# Mutational analysis of a minibinder against a surface layer protein

The target is a surface layer protein A domain-containing protein from Lactobacillaceae.

Target sequence: MAKPYFLIGLAALSLGLAATDLTSAQAATWHSGTPKALRHTWFHNGKGDNKAYITYSKTKSTGNLFGLDAASKRYYRLPGYGLKKLRYQALGHGVYRLSGIQYSPKGSRVQFDGQRMTYKIKLQKKKLHFYKGYANYGRKATFPVMKTPANLK

Starting binder sequence: MTKETAMKFLDKTPDDELLDFLVTLASIIPDPELHSKYFPLLKAAKTDEEKREVIRKKIEETFKLKEEEENE

A model of the two together, with the target as the first chain:
Amino acid sequence: MAKPYFLIGLAALSLGLAATDLTSAQAATWHSGTPKALRHTWFHNGKGDNKAYITYSKTKSTGNLFGLDAASKRYYRLPGYGLKKLRYQALGHGVYRLSGIQYSPKGSRVQFDGQRMTYKIKLQKKKLHFYKGYANYGRKATFPVMKTPANLK
Amino acid sequence: MTKETAMKFLDKTPDDELLDFLVTLASIIPDPELHSKYFPLLKAAKTDEEKREVIRKKIEETFKLKEEEENE
């Protein structure tokens, strides 16, 4: 059965065997919100149009690509899509499973609104990896940015 | 959400919303190939049916990666 709380108090006593038993015999606890270390804006610094952001807050993620302002040659965030009511499992070694409810920007013609989505990440201080070797998101944009124009929707 | 459900949402998506569909999918299940593979393919598509096929491939790949994760 699902016994996420049963093993919290026992983990310290059988390190060699418990590491094997813990990974095979127990489910991690779900925590409301997001890990504090995740709560930043992360950037995929791809070439050309392949620039993206994802921002995590306490309970939400918000992400999209960047648009290019031709006059200034600066990139602005497109209105974000994401998950709300996030919760997570800590799976060890900086790996987390995140789960939340899809939402879209105000005024968007929405496709997945209300669907629950779940995915894994590996979190390092300056890098965010989506599991199975996805490209890294970093803490800084390496391209010129500007504020999103107010008339975008 | 399952692969089948995502395909049903795509089928109900109007042609002028196909880019938004792909971006929504990418925001939920981040995939670096979206930026390097699927956006160029979508940009190159000459018809709305070609755009739909690009997005179908993205859905297939998204849920294939999820299966590999579950089986590991």

All structures and binding outcomes described here are computed predictions, not experimental measurements.

## 1. Thr13→Ser + Ser27→Ala + Ile29→Val

This variant is predicted to bind far less tightly than the starting design, which remains the running best. Binder Ile29 originally packs against target Met117, while binder Thr13 only grazes target Gln111 and binder Ser27 brushes target Gly63, Asn64 and Tyr81. The shorter valine may weaken that packing, but the variant has no reliable bound structure in which to check.

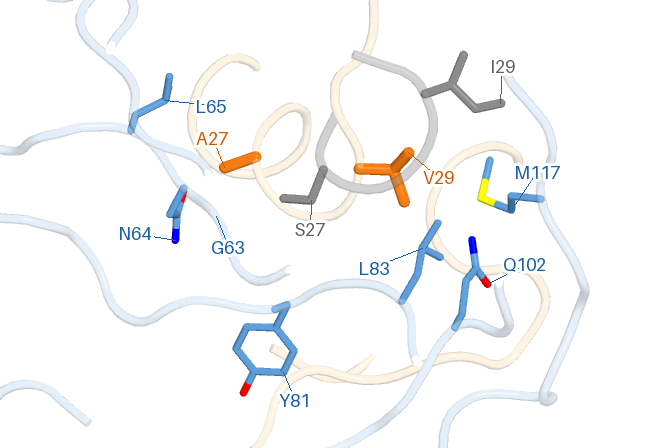
Ser27→Ala and Ile29→Val near target Asn64, Tyr81 and Met117, with old side chains in gray, new ones in orange and target residues in blue. Only one of the repeated predictions is pictured each time, with dashes for its possible hydrogen bonds; the text follows the consensus of the predictions, so the two can differ.

## 2. Ile28→Asp + Leu65→Val + Glu69→Asp

The computed verdict is a large loss, and the mutations are discarded. Binder Ile28, in helix 2, lies against target Leu83, Gln102, Phe112 and Met117, a mostly nonpolar patch where a charge would probably be costly. Shortening binder Leu65 and Glu69 could also loosen helix 4 from target Lys120, Tyr131 and Tyr134.

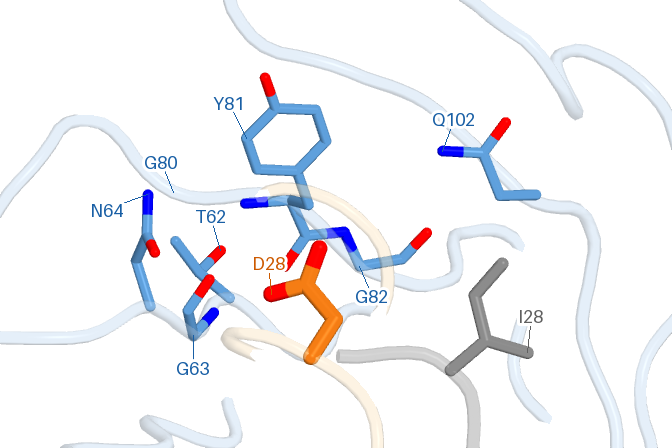
Ile28→Asp, overlaid on the earlier pose, near target Tyr81, Gly82 and Gln102.

## 3. Met1→Glu + Asp31→Leu + Glu72→Leu

This variant is expected to show much weaker binding and is not kept. Glutamate puts a charge where binder Met1 packs against target Phe112, Gln115 and Met117, and leucine cannot preserve the salt bridge from binder Glu72 to target Lys132. Binder Asp31 only skims target Tyr134, though any of the three mutations could contribute.

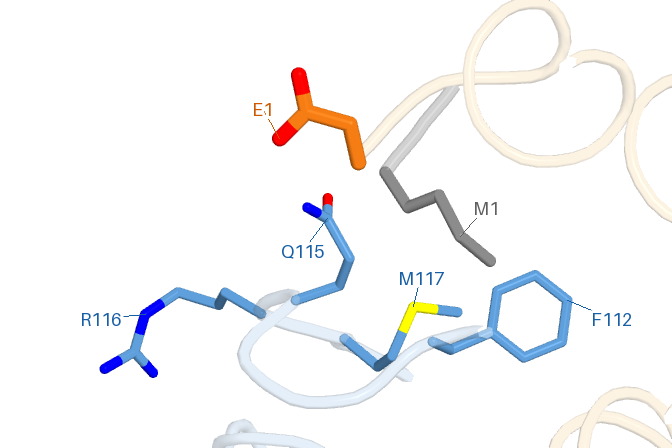
Met1→Glu, overlaid on the earlier pose, beside target Phe112, Gln115, Arg116 and Met117.

## 4. Phe21→Leu

The Phe21→Leu variant is predicted to bind less tightly than the running best and is dropped. Binder Phe21, in helix 2, rests against target Phe112, whereas the variant cannot be placed with confidence. Leucine is also hydrophobic, so the size or flat aromatic face of phenylalanine probably matters.

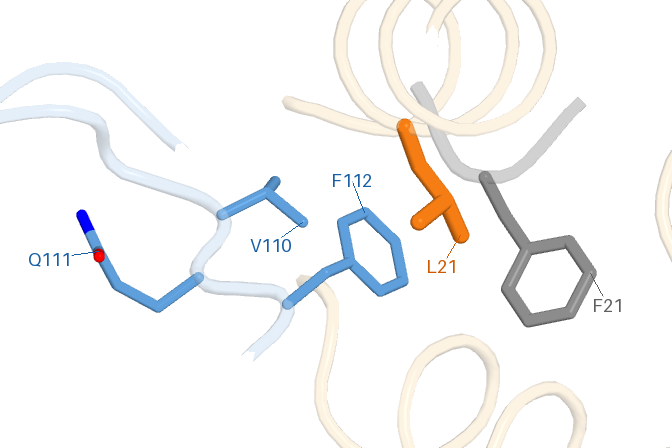
Phe21→Leu beside target Val110, Gln111 and Phe112.

## 5. Ile28→Val

The modelled verdict on Ile28→Val is neutral, so isoleucine stays. Valine retains the contacts with target Leu83, Phe112 and Met117 and exchanges target Gln102 for Gly82, while binder Met1 loses touch with target Phe112. A slightly smaller branched, nonpolar side chain appears sufficient for this patch.

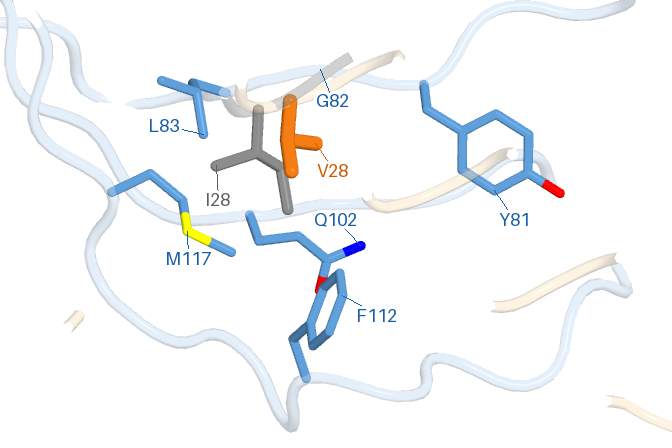
Ile28→Val among target Gly82, Leu83, Gln102, Phe112 and Met117.

## 6. Pro32→Val

The Pro32→Val variant is expected to bind more weakly, and proline is retained. Binder Pro32, in helix 3, sits against target Tyr134 and Ala135; the contacts of valine are uncertain. Both residues are nonpolar, which suggests that proline's ring shape or backbone rigidity helps seat this helix.

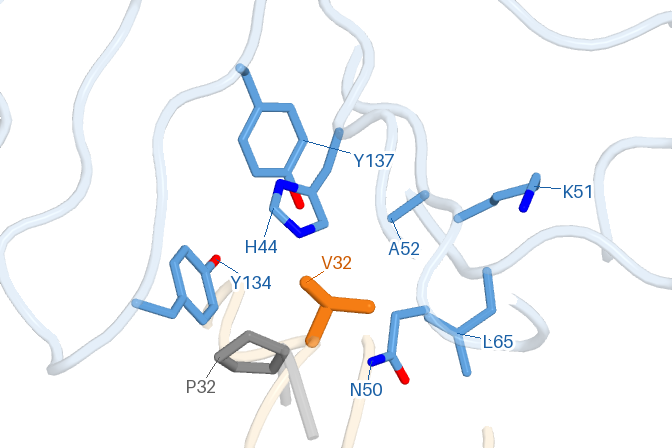
Pro32→Val near target His44, Asn50, Tyr134 and Tyr137.

## 7. Pro30→Asn + His35→Gly + Lys66→Val

This variant is predicted to bind far less tightly and is set aside. Asparagine brings a polar group to where binder Pro30 meets the rings of target Tyr119 and Phe130. Glycine removes the binder His35 side chain from target Asn50 and Leu65 and may destabilize helix 3. Binder Lys66 has only marginal contact with target Thr118, and the individual effects cannot be separated.

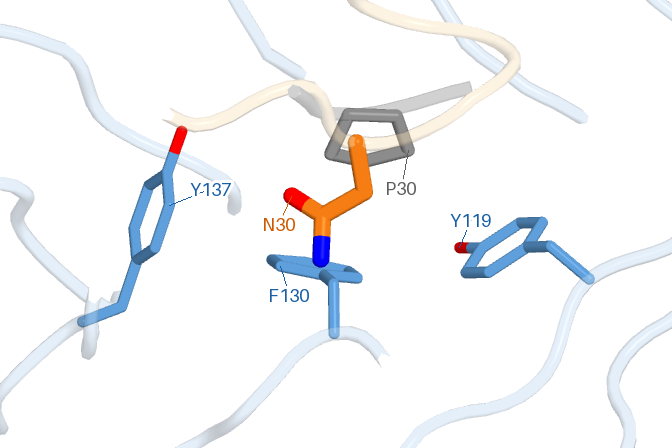
Pro30→Asn, overlaid on the earlier pose, beside target Tyr119, Phe130 and Tyr137.

## 8. Asp20→Val + Pro30→Val + Leu65→Ile

The computed verdict is a loss, leaving the running best unchanged. Binder Asp20 has no stable target contact to lose. The other mutations stay nonpolar but alter shape, which may disturb the fit of binder position 30 against target Tyr119 and Phe130, or of binder position 65 against target Tyr134.

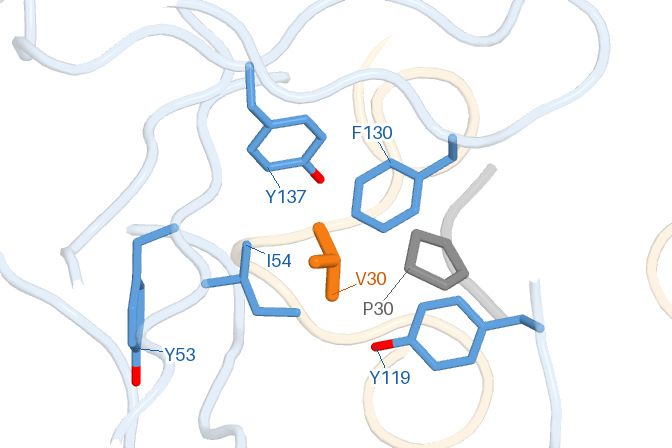
Pro30→Val, overlaid on the earlier pose, near target Ile54, Tyr119 and Phe130.

## 9. Met1→Gly + Glu17→Ser + Phe21→Arg

Much weaker binding is expected, and the variant is discarded. It replaces binder Met1 and Phe21, which both cover target Phe112, and removes the charge that pairs binder Glu17 with target Arg109. Lost nonpolar packing and lost attraction are both plausible causes.

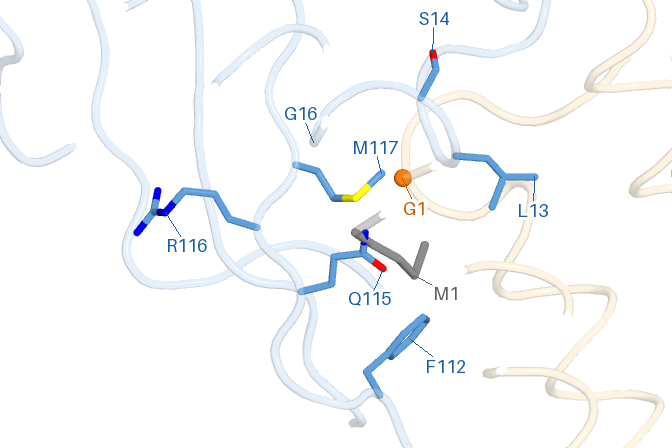
Met1→Gly with target Leu13, Phe112, Gln115 and Met117.

## 10. Met1→Tyr

The Met1→Tyr variant is predicted to bind far less tightly, so methionine stays. Binder Met1 fits against target Phe112, Gln115 and Met117, and its backbone hydrogen-bonds to that of target Arg116. No dependable pose emerges with tyrosine, suggesting that its rigid, bulky ring cannot follow the contours that flexible methionine does.

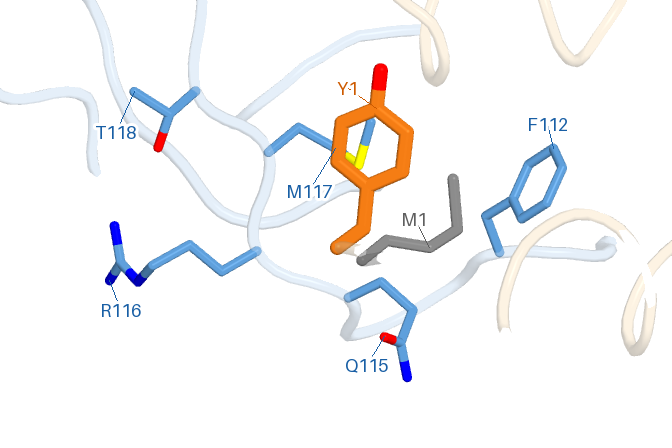
Met1→Tyr, overlaid on the earlier pose, beside target Phe112, Gln115, Arg116 and Met117.

## 11. Phe21→His + Leu65→Phe + Glu69→Asp

The modelled verdict is a large loss, and nothing is carried forward. Histidine offers target Phe112 a smaller, more polar ring, at a position already sensitive in variant 4. Added bulk beside target Tyr134 and a shorter acid beside target Lys120 and Tyr131 may compound the effect.

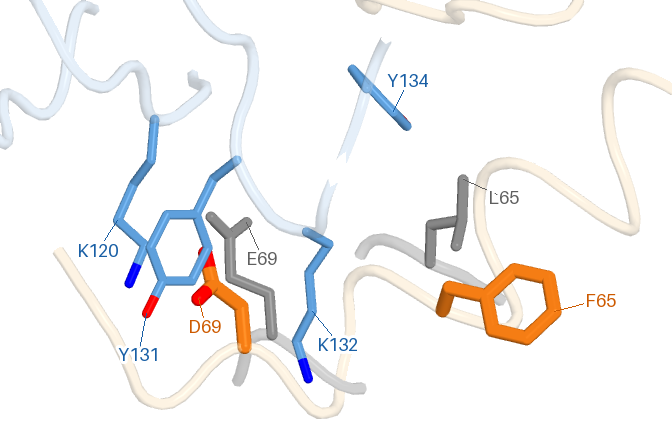
Leu65→Phe and Glu69→Asp, overlaid on the earlier pose, near target Lys120, Tyr131 and Tyr134.

## 12. Val23→Phe + Ile28→Val + His35→Gln

This variant is expected to bind much more weakly and is dropped. Because Ile28→Val alone is neutral, suspicion falls on the other mutations or the combination. Phenylalanine may crowd the spot where binder Val23 grazes target Asn64, and glutamine may not reproduce the fit of binder His35 against target Asn50 and Leu65.

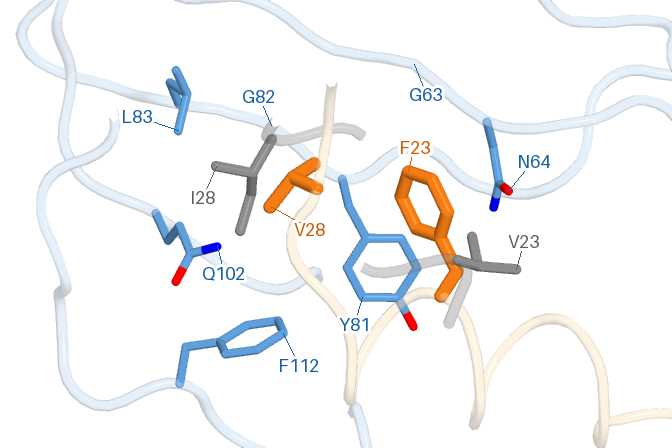
Val23→Phe and Ile28→Val near target Asn64, Tyr81, Leu83 and Phe112.

## 13. Met1→Phe + Phe9→Tyr + Ile28→Asp

This variant is predicted to bind less tightly and is not kept. Each original residue touches target Phe112, with binder Phe9 in helix 1 also reaching target Gln111 and Gln115. Extra bulk, a hydroxyl and a charge plausibly disrupt this cluster. The contacts do not explain why the loss is smaller than with Met1→Tyr alone.

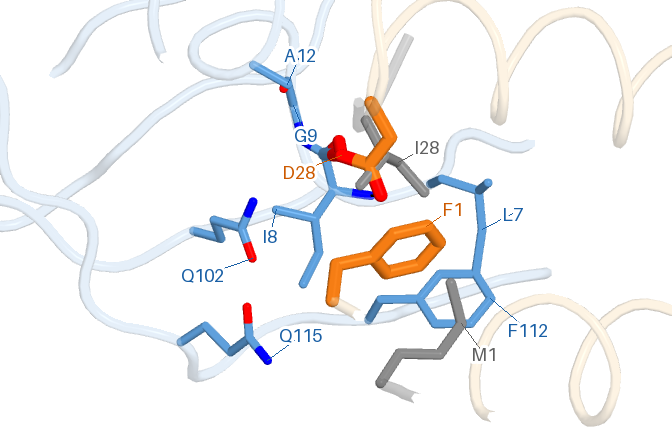
Met1→Phe and Ile28→Asp with target Leu7, Ile8, Gln102, Phe112 and Gln115.

## 14. Met1→Ser + Asp16→Trp + Phe21→Leu

The computed verdict is a large loss, and the running best stands. The drop exceeds that of Phe21→Leu alone. Serine probably gives up much of the packing of binder Met1 around target Phe112, and tryptophan cannot replace the salt bridge from binder Asp16 to target Arg109.

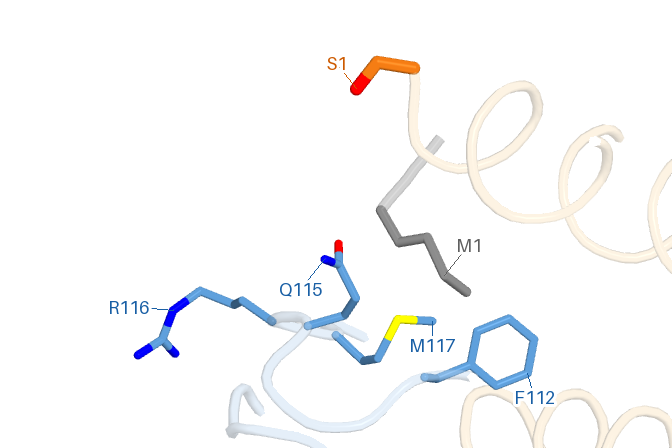
Met1→Ser, overlaid on the earlier pose, beside target Phe112, Gln115 and Met117.

## 15. Thr24→Trp

The Thr24→Trp variant is expected to show weaker binding, so threonine stays. Binder Thr24, in helix 2, nestles against target Tyr81 and Phe112. Tryptophan is probably too large for this space despite its aromatic neighbours, although the variant's placement is uncertain.

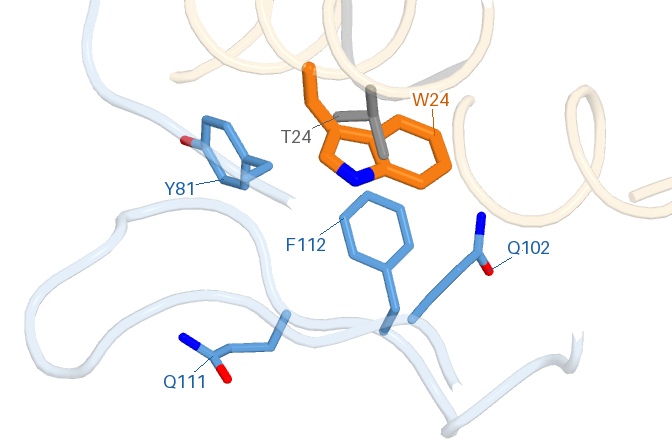
Thr24→Trp near target Tyr81, Gln102 and Phe112.

## 16. Glu69→Met

The Glu69→Met variant is predicted to bind far more tightly and becomes the running best. Binder Glu69, in helix 4, lies against target Lys120 and Tyr131 without forming a salt bridge. Methionine keeps the contact with target Tyr131, adds target Tyr134 and forms a backbone hydrogen bond to target Lys120. A flexible, uncharged side chain probably suits these rings better than a carboxylate.

Elsewhere, binder Phe9, Asp20 and Pro30 gain contacts with target Asp113, Val110 and Ile54, respectively. Binder Ile28 loses target Gln102 and binder Ile29 loses target Met117, suggesting a wider adjustment of the interface.

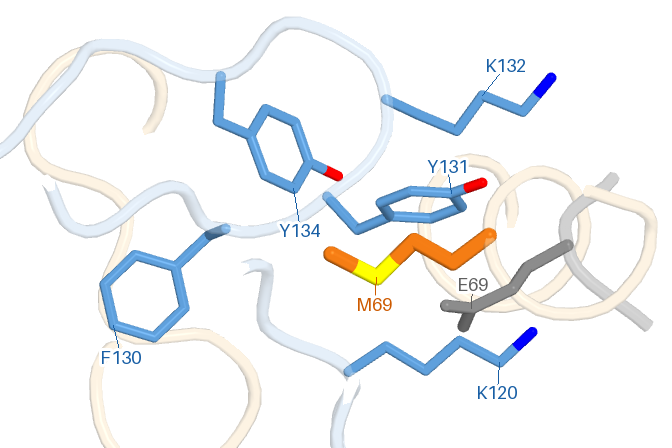
Glu69→Met among target Lys120, Tyr131 and Tyr134.

## 17. Glu17→Asp + Asp20→Thr + Ser36→Gly

The modelled verdict is a gain, and all three mutations join Met69 in the running best. Binder Asp17 keeps the salt bridge to target Arg109 without glutamate's additional packing. Binder Thr20 meets target Pro79 instead of Val110, perhaps helped by its methyl group, and binder Gly36 only brushes target Asn50, against which serine packs.

Binder Val23, Ile29 and Pro30 gain contacts with target Leu78, Phe130 and Tyr81, respectively. In exchange, binder Phe9 and Val23 part from target Asp113 and Tyr81, and binder Glu33 loses a hydrogen bond to target His44. No single mutation can be credited.

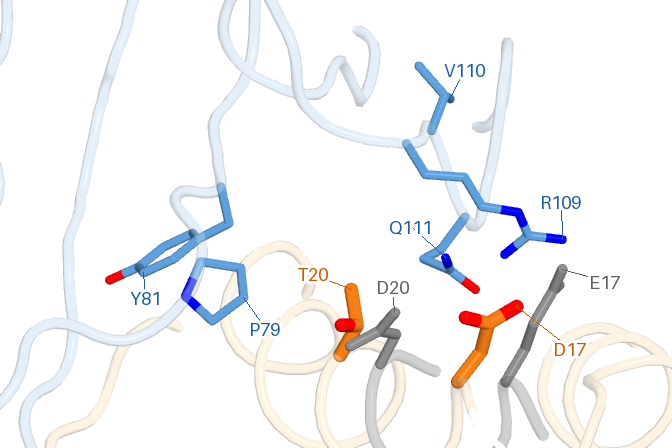
Glu17→Asp and Asp20→Thr near target Pro79, Arg109 and Val110.

## 18. Phe39→Leu

The Phe39→Leu variant is expected to bind on par with the running best and is not adopted. Binder Phe39, in helix 3, contacts target Asp49, Tyr76 and Leu78. Leucine loses only target Tyr76, while binder Glu72 gains a hydrogen bond to target Tyr131. The aromatic ring appears dispensable here.

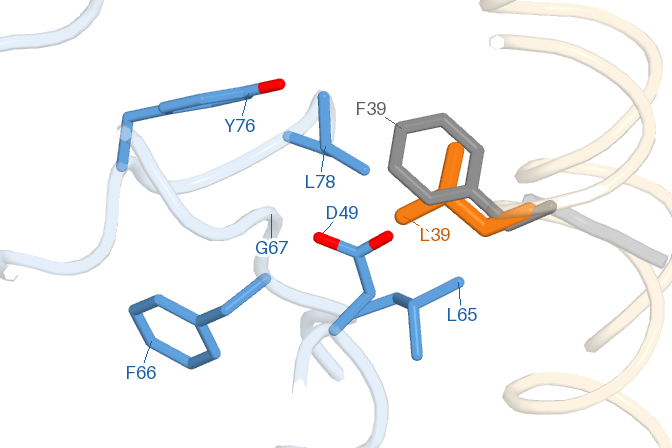
Phe39→Leu beside target Asp49, Tyr76 and Leu78.

## Final design and interface preferences

The best design overall is variant 17, carrying Glu17→Asp + Asp20→Thr + Ser36→Gly + Glu69→Met. It is predicted to bind far more tightly than the starting design, with a confidently modelled interface.

Final binder sequence: MTKETAMKFLDKTPDDDLLTFLVTLASIIPDPELHGKYFPLLKAAKTDEEKREVIRKKIEETFKLKEEMENE

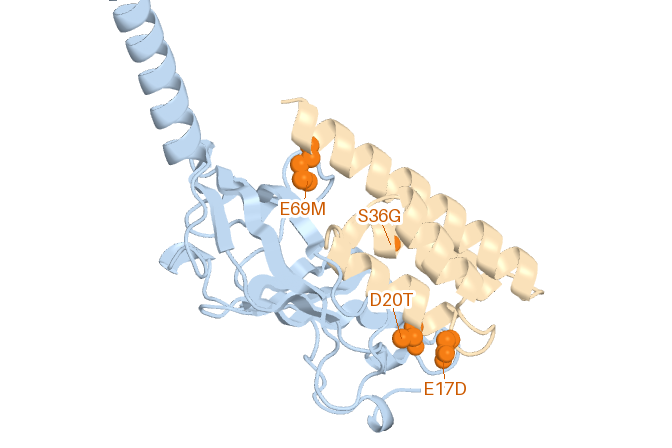
The final complex, with the target in pale blue, the binder in pale orange and side chains that differ from the start as orange spheres.

The predictions favor a closely fitted, largely nonpolar cluster around target Phe112 and Met117, formed by binder Met1, Phe9, Phe21, Thr24, Leu25 and Ile28. Single mutations support flexible methionine at binder position 1, phenylalanine at 21, a compact residue at 24, and isoleucine or valine at 28.

They also favor nonpolar partners for the target's other aromatic residues: binder Met69 against target Tyr119 and Tyr131, binder Pro32 beside target Tyr137 and, less certainly, binder Pro30 against target Tyr119 and Phe130. Binder position 39 accepts phenylalanine or leucine. Binder Asp17, Lys43 and Glu70 pair with the opposite charges of target Arg109, Asp49 and Arg97, and binder His35 hydrogen-bonds to the target backbone, although none is tested alone. Binder Asp17, Thr20 and Gly36 are favored as a set.

The clearest binder substitutions to avoid are tyrosine at position 1, leucine at 21, tryptophan at 24 and valine at 32. On the weaker evidence of combined mutations, the predictions also disfavor adding charge to the cluster around target Phe112, replacing binder Pro30 or His35, and placing aspartate at binder position 69.